# Editing a nanobody against an archaeal KEOPS subunit

The target is a KEOPS complex subunit from an unclassified Candidatus Bathyarchaeota organism: MAEARIRLTYEDEATARAVHEAISPDNYQAPEGIDVEAEREGAMLRIRVKTRRLRSLLPTLDDLLACVQAAERALEAVEGRKI

The starting binder is a nanobody of 126 residues: QVQLVESGGGPVEAGGSLRLSCAASGRTDDIYAMAWFRQAPGKEREFLSVLYMSDNSKSIADSVKGRFTMSRDPAKITVYLQMNGLKPEDTAVYYCAASTDIIYNRKITALDFDDWGQGTQVTVSS

This is the structural model for those sequences.
Amino acid sequence: MAEARIRLTYEDEATARAVHEAISPDNYQAPEGIDVEAEREGAMLRIRVKTRRLRSLLPTLDDLLACVQAAERALEAVEGRKI
Amino acid sequence: QVQLVESGGGPVEAGGSLRLSCAASGRTDDIYAMAWFRQAPGKEREFLSVLYMSDNSKSIADSVKGRFTMSRDPAKITVYLQMNGLKPEDTAVYYCAASTDIIYNRKITALDFDDWGQGTQVTVSS
Repeated sequence: MAEARIRLTYEDEATARAVHEAISPDNYQAPEGIDVEAEREGAMLRIRVKTRRLRSLLPTLDDLLACVQAAERALEAVEGRKI
Repeated sequence: QVQLVESGGGPVEAGGSLRLSCAASGRTDDIYAMAWFRQAPGKEREFLSVLYMSDNSKSIADSVKGRFTMSRDPAKITVYLQMNGLKPEDTAVYYCAASTDIIYNRKITALDFDDWGQGTQVTVSS
């Protein structure tokens, strides 16, 4: 089992909350054999990625971070704010 | 779990140089990144430089680029900040920080680090 812990820090809680929702199980489905958990504390988001195979870790991180970036861009377009 | 101790601060004349050290102890195997910050009286902690332990890659803030250089002991548990061309506006408490999490941000901030040293005072006289 391989694991990575990722920290995302935003300017405000609303942004962190929106990104957290975007990567929730309702909106992001991890591939089989991969477990993605995310917890928010105010404006900070901590993500844990656990995989059965080490070779799956980097591609999973790339996919997850792309999803995070897409959510950030969508929020920026709606609010007109830079992240 | 990680203890950080800064040293090397003190008084210095404008134009002078100092080399700060930060020794890490405790659970040092898990450190992802180490960084230098500073805090002048009445101001927020300002990011200066970060070094990533896996590949020794570094980043440095534009405000000190060309004057400050971050480096690491080959034995992997001590980082340094070489400060050249010091100015009175560099007067601050300098802090070492460490994170065991992967930091994924466009901009490094103090909120990215859980472990901090006590700080070392640098005072630059004109």

The site on the target combines a strand running from Ala4 to Thr9, Met44 on another strand, and a helical surface with greasy residues (Leu61, Leu64, Leu65, Val68) and acidic ones (Glu72, Glu76). Loop residues Glu11, Lys82 and Ile83 complete it.

Every structure and outcome here is a computer prediction, untested by experiment. Residues are numbered sequentially along each chain, without an antibody numbering scheme, and all edits fall in the binder's CDR3 loop. Each candidate is compared with the working design, the best so far.

## Glycine in place of Asp114

What would you expect from glycine in place of the binder's Asp114?

Prediction: weaker binding. Glycine removes a negative charge and loosens the backbone, but neither the starting design nor this candidate docks convincingly, so no contact explains the drop.

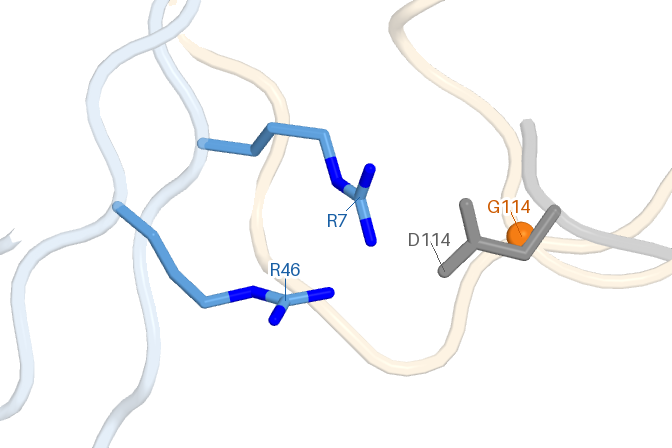
Glycine in place of Asp114 with target Arg7 and Arg46; close-ups show the old side chain in gray, the new one in orange and target residues in blue. Dashes in these pictures mark polar contacts in a single prediction; some don't hold up in repeat predictions, and the text doesn't count them.

## Glutamine in place of Asp114

Does glutamine in place of Asp114 hurt binding?

Prediction: yes, it hurts. The position stays polar and loses its charge. With the binder's placement still uncertain, the cause is unclear, and the edit is dropped.

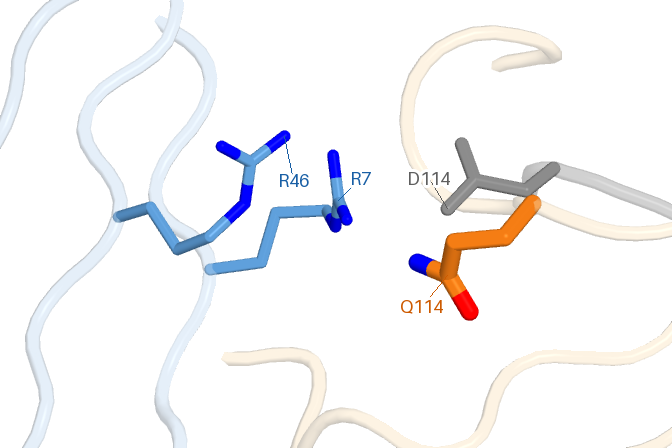
Glutamine in place of Asp114, with target Arg7 and Arg46.

## Tyrosine in place of Ser99

If we put tyrosine in place of Ser99, does binding go down?

Prediction: yes, it drops. A large ring replaces a small side chain, but there is no reliable complex in which to judge its fit.

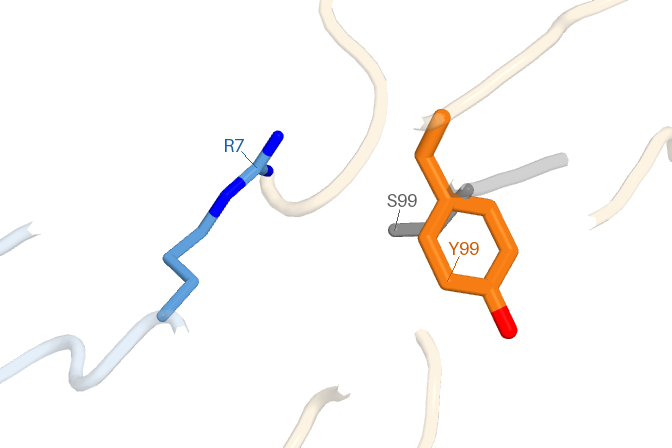
Tyrosine in place of Ser99, with target Arg7.

## Threonine in place of Tyr104

Does threonine in place of Tyr104 raise, lower or preserve binding?

Prediction: it roughly preserves it. Neither version settles on the target, so this says little about the ring's value. The starting sequence remains the working design.

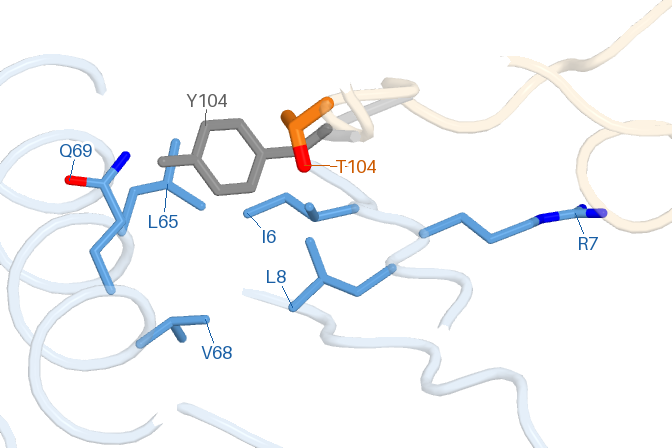
Threonine in place of Tyr104, with target Ile6, Arg7, Leu8, Leu65, Val68 and Gln69.

## Serine in place of Asn105, alanine in place of Thr109

True or false: would serine in place of Asn105, together with alanine in place of Thr109, boost affinity?

Prediction: true, affinity rises sharply. A well-defined complex now appears. Ser105 hydrogen-bonds to the backbone of target Thr9, and both new side chains rest against that residue. Smaller side chains may let the loop lie close along the target's strand, though neither edit can be credited alone. Both enter the working design.

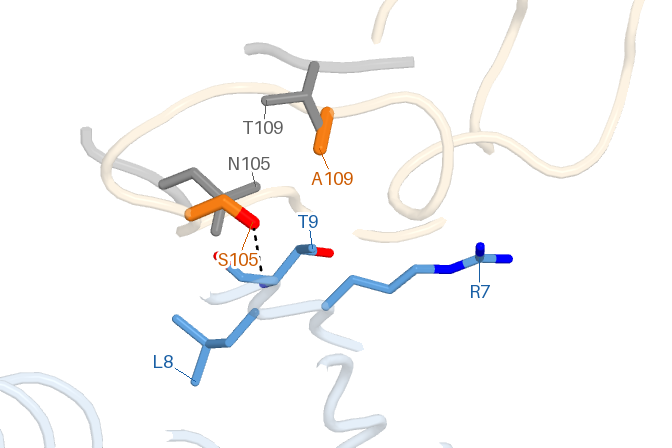
Serine in place of Asn105 and alanine in place of Thr109, with target Arg7, Leu8 and Thr9.

## Glutamate in place of Asp101 and Tyr104

Would glutamate in place of both Asp101 and Tyr104 bind better or worse than the working design?

Prediction: far worse. In the working design, Asp101 forms salt bridges with target Arg5, Arg7 and Arg46. Tyr104 lies against target Leu8 and Leu65, hydrogen-bonds to Gln69 and pairs its backbone with Arg7. The candidate has no dependable binding position. A charge among leucines is a plausible cause, but the longer acid at 101 could also contribute.

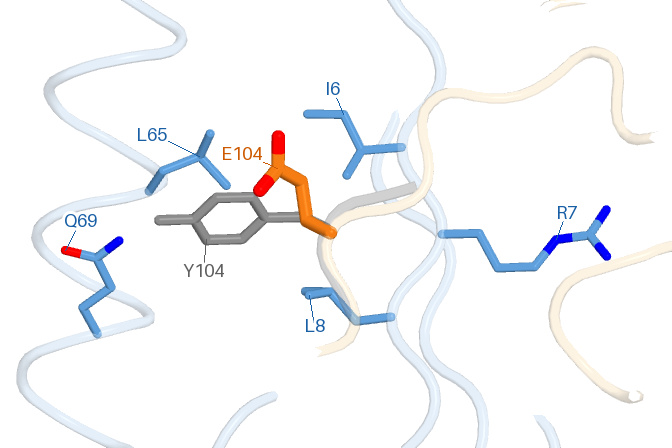
Glutamate in place of Tyr104, with target Ile6, Arg7, Leu8, Leu65 and Gln69.

## Proline in place of Ser105

What should we expect from proline in place of Ser105?

Prediction: much weaker binding. The model no longer places the binder with confidence. Proline lacks the hydroxyl that can bond to target Thr9, and its ring restricts the backbone, so it probably cannot take serine's place beside the strand.

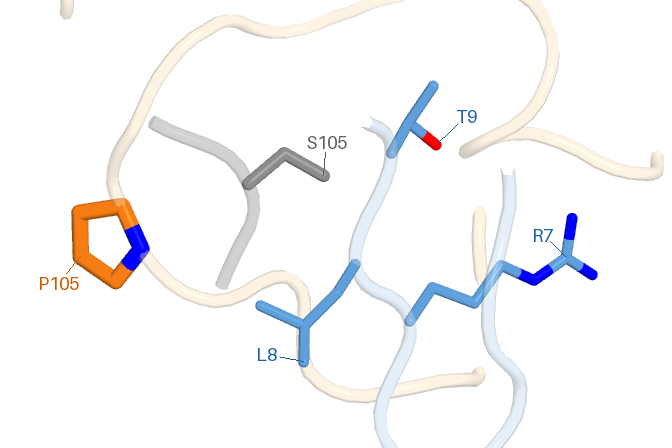
Proline in place of Ser105, laid onto the earlier design's pose, with target Arg7, Leu8 and Thr9.

## Leucine in place of Asp101

Does leucine in place of Asp101 harm binding?

Prediction: yes, badly. Leucine still touches target Arg5, but all the salt bridges at this position vanish and the binder shifts. Its Ile102 loses a backbone pairing with target Arg7, while Tyr104 now pairs with Arg5 and Arg106 with Arg7. The loop has slid along the strand, suggesting that the acid helps hold it in register.

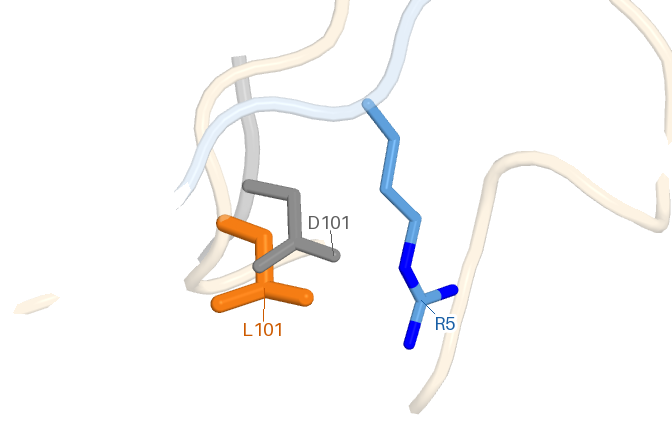
Leucine in place of Asp101, with target Arg5 and the old binder laid onto the new pose.

## Isoleucine in place of Leu111

With isoleucine in place of Leu111, does binding fall?

Prediction: yes, it falls. Leu111 sits against target Thr9 and Met44, its backbone bonded to Arg7. Isoleucine keeps that bond and Met44 but trades Thr9 for Glu41. Although binder residues 105 and 106 gain contacts along the strand, Ala109 leaves target Thr9 and Asp101 loses target Arg46. Branching closer to the backbone may suit this spot less well.

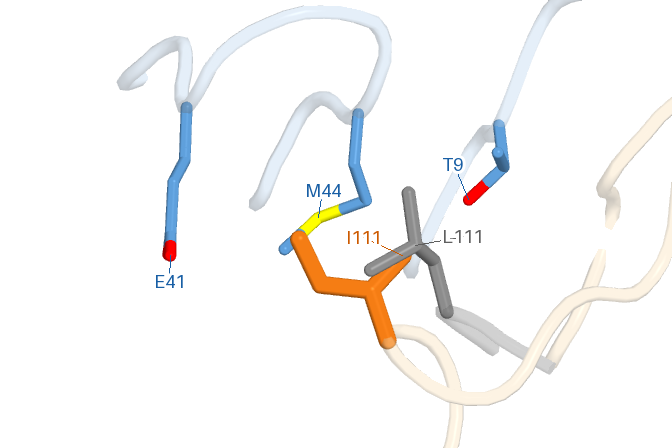
Isoleucine in place of Leu111, with target Thr9, Glu41 and Met44.

## Glutamine in place of Asp114, in a new background

Now that the binder carries Ser105 and Ala109, does glutamine in place of Asp114 raise, lower or preserve binding?

Prediction: it raises it. Asp114 forms salt bridges with target Arg7 and Arg46, whereas glutamine simply leans on Arg7. The binder's Asp101 also loses Arg46, while its Arg106 gains a hydrogen bond to the backbone of target Ile83.

These contacts don't readily explain a gain. Still, an edit that scores poorly in an undocked design can help in a docked one, and Gln114 joins the working design.

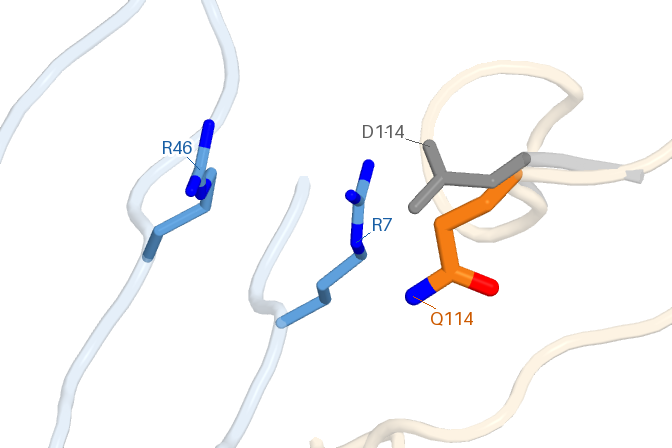
Glutamine in place of Asp114, with target Arg7 and Arg46.

## Phenylalanine in place of Leu111

Is it true that phenylalanine in place of Leu111 would boost affinity?

Prediction: false, affinity drops steeply. The backbone bond survives and the ring reaches target Arg7, Met44, Leu45 and Arg46, but contact with Thr9 is lost. Elsewhere, the binder's Tyr104 exchanges target Ile6 and Leu61 for Gln69, and its Lys107 loses a salt bridge to target Glu11. The extra bulk seems to unsettle the rest of the loop.

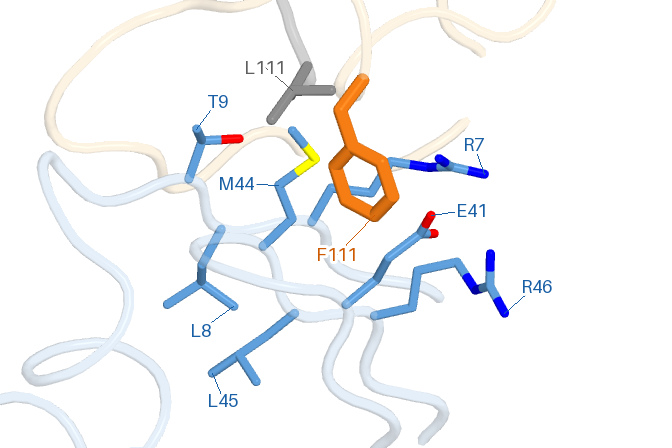
Phenylalanine in place of Leu111, with target Arg7, Leu8, Thr9, Glu41, Met44, Leu45 and Arg46.

## Asparagine in place of Tyr104

Would asparagine in place of Tyr104 bind better or worse?

Prediction: much worse. In the current working design, tyrosine nestles against target Ile6, Leu8 and Leu65 and hydrogen-bonds to the backbone of Leu61. Asparagine keeps the backbone pairing with Arg7 and touches both Leu8 and Leu65, but loses Ile6 and Leu61. The binder's Arg106 and Lys107 also release target Ile83 and Glu11. A short polar amide is probably a poor filler for this greasy pocket.

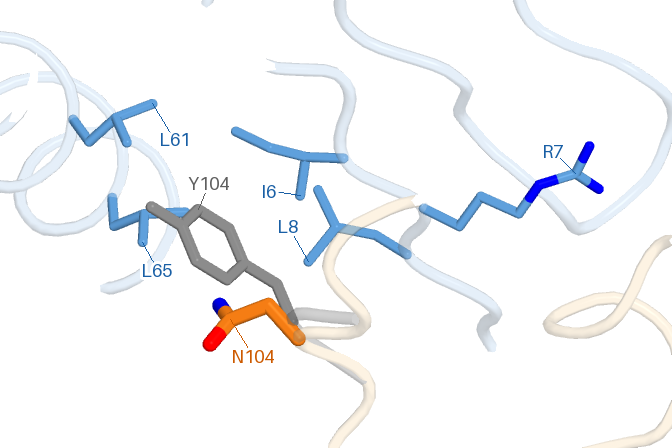
Asparagine in place of Tyr104, with target Ile6, Arg7, Leu8, Leu61 and Leu65.

## Serine in place of Asp112

What would you expect with serine in place of Asp112?

Prediction: far weaker binding. Both residues hydrogen-bond to target Thr9, so the local contact doesn't explain it. The changes lie elsewhere: the binder's Tyr104 leaves target Ile6 and Leu61 for Gln69, and its Arg106 loses target Ile83. Aspartate may help shape the loop.

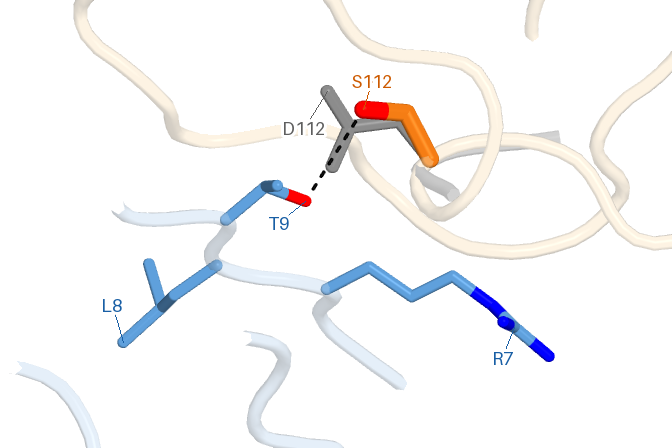
Serine in place of Asp112, with target Arg7, Leu8 and Thr9.

## Serine in place of Tyr104

Does serine in place of Tyr104 hurt binding?

Prediction: yes, it does. Serine retains the backbone pairing with target Arg7 but touches only Leu8 in the pocket, and the links to target Ile83 and Glu11 break again. An underfilled pocket is the likely cost, though the contacts don't show why serine loses less than asparagine.

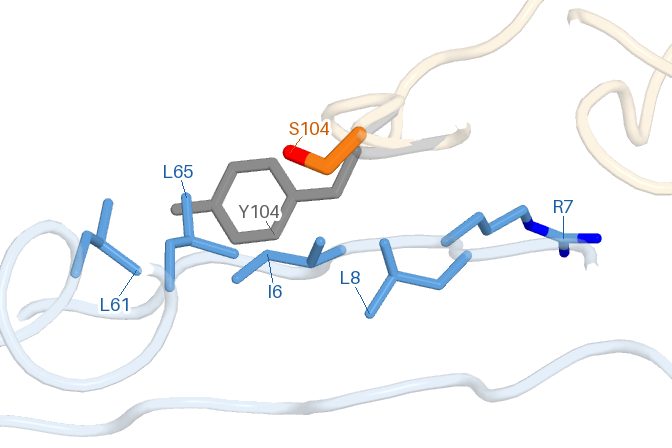
Serine in place of Tyr104, with target Ile6, Arg7, Leu8, Leu61 and Leu65.

## Leucine in place of Asp112

If we introduce leucine in place of Asp112, does binding go down?

Prediction: yes, a long way. Leucine lies against target Arg7, Leu8 and Thr9 but gives up the hydrogen bond. The binder's Tyr104 and Arg106 change partners just as they do with serine at 112. Since a polar and a greasy replacement both fare poorly, aspartate's charge or geometry probably matters.

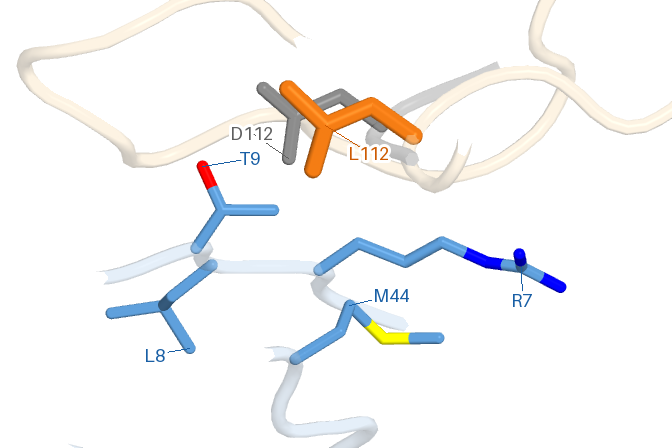
Leucine in place of Asp112, with target Arg7, Leu8, Thr9 and Met44.

## Glutamine in place of Ser105

Does glutamine in place of Ser105 raise, lower or preserve binding?

Prediction: it lowers it greatly. Serine bonds to the backbone of target Thr9, while with glutamine no trustworthy complex emerges. Glutamine can form hydrogen bonds too, but it is probably too long. Together with proline, this points to a need for a small polar residue.

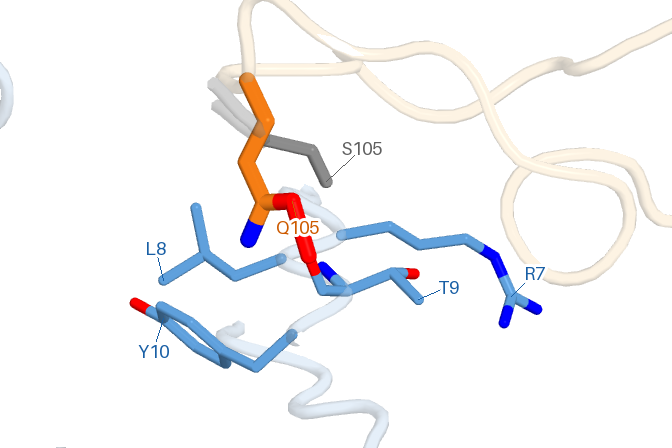
Glutamine in place of Ser105, with target Arg7, Leu8, Thr9 and Tyr10.

## Tryptophan in place of Tyr104

True or false: would tryptophan in place of Tyr104 boost affinity?

Prediction: true, affinity goes up. Tryptophan keeps target Ile6, Leu65 and the backbone pairing with Arg7. It gives up Leu8 and the hydrogen bond to Leu61, and instead presses against Leu61 and Leu64. The larger ring appears to fill the hydrophobic pocket more fully, and the edit is kept.

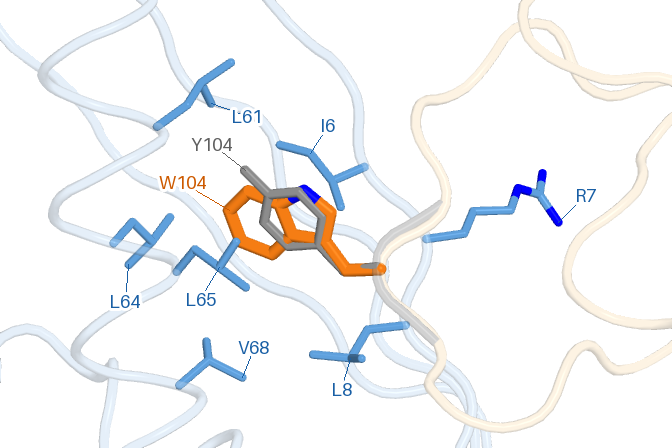
Tryptophan in place of Tyr104, with target Ile6, Arg7, Leu8, Leu61, Leu64, Leu65 and Val68.

## The resulting design

The best design overall carries Trp104, Ser105, Ala109 and Gln114. It has a confidently modelled interface and is predicted to bind far better than the start.

Its sequence is: QVQLVESGGGPVEAGGSLRLSCAASGRTDDIYAMAWFRQAPGKEREFLSVLYMSDNSKSIADSVKGRFTMSRDPAKITVYLQMNGLKPEDTAVYYCAASTDIIWSRKIAALDFQDWGQGTQVTVSS

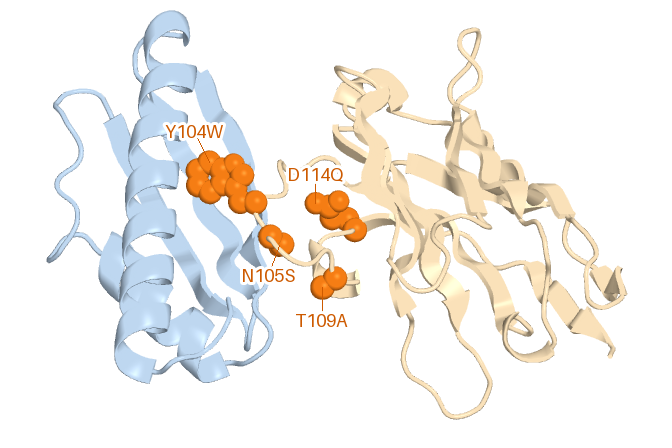
The whole final complex, with the target pale blue, the binder pale orange and side chains that differ from the start as orange spheres.

## What this target wants from a binder

The predictions favor a CDR3 that lies along the target's Arg5 to Thr9 strand, held by backbone hydrogen bonds from binder positions 102, 104 and 111. They favor aspartate at 101, facing target Arg5 and Arg7, and a large aromatic at 104, with tryptophan the best of those tried.

Around target Thr9, the preferred binder residues are small ones at 105 and 109 (serine and alanine, introduced together), leucine at 111 and aspartate at 112. Once the loop is docked, neutral glutamine is favored over aspartate at 114. The binder's Arg106 meets target Glu72, Glu76 and Ile83 despite the like charge of nearby Lys82, and its Lys107 pairs with Glu11, though neither position is tested by an edit.

The predictions argue against small polar residues at 104, proline or a long side chain at 105, isoleucine or phenylalanine at 111, and removing the acid at 101 or 112. They also caution against judging an edit by the contacts it adds, since a residue can touch more of the target while the rest of the loop loses its hold.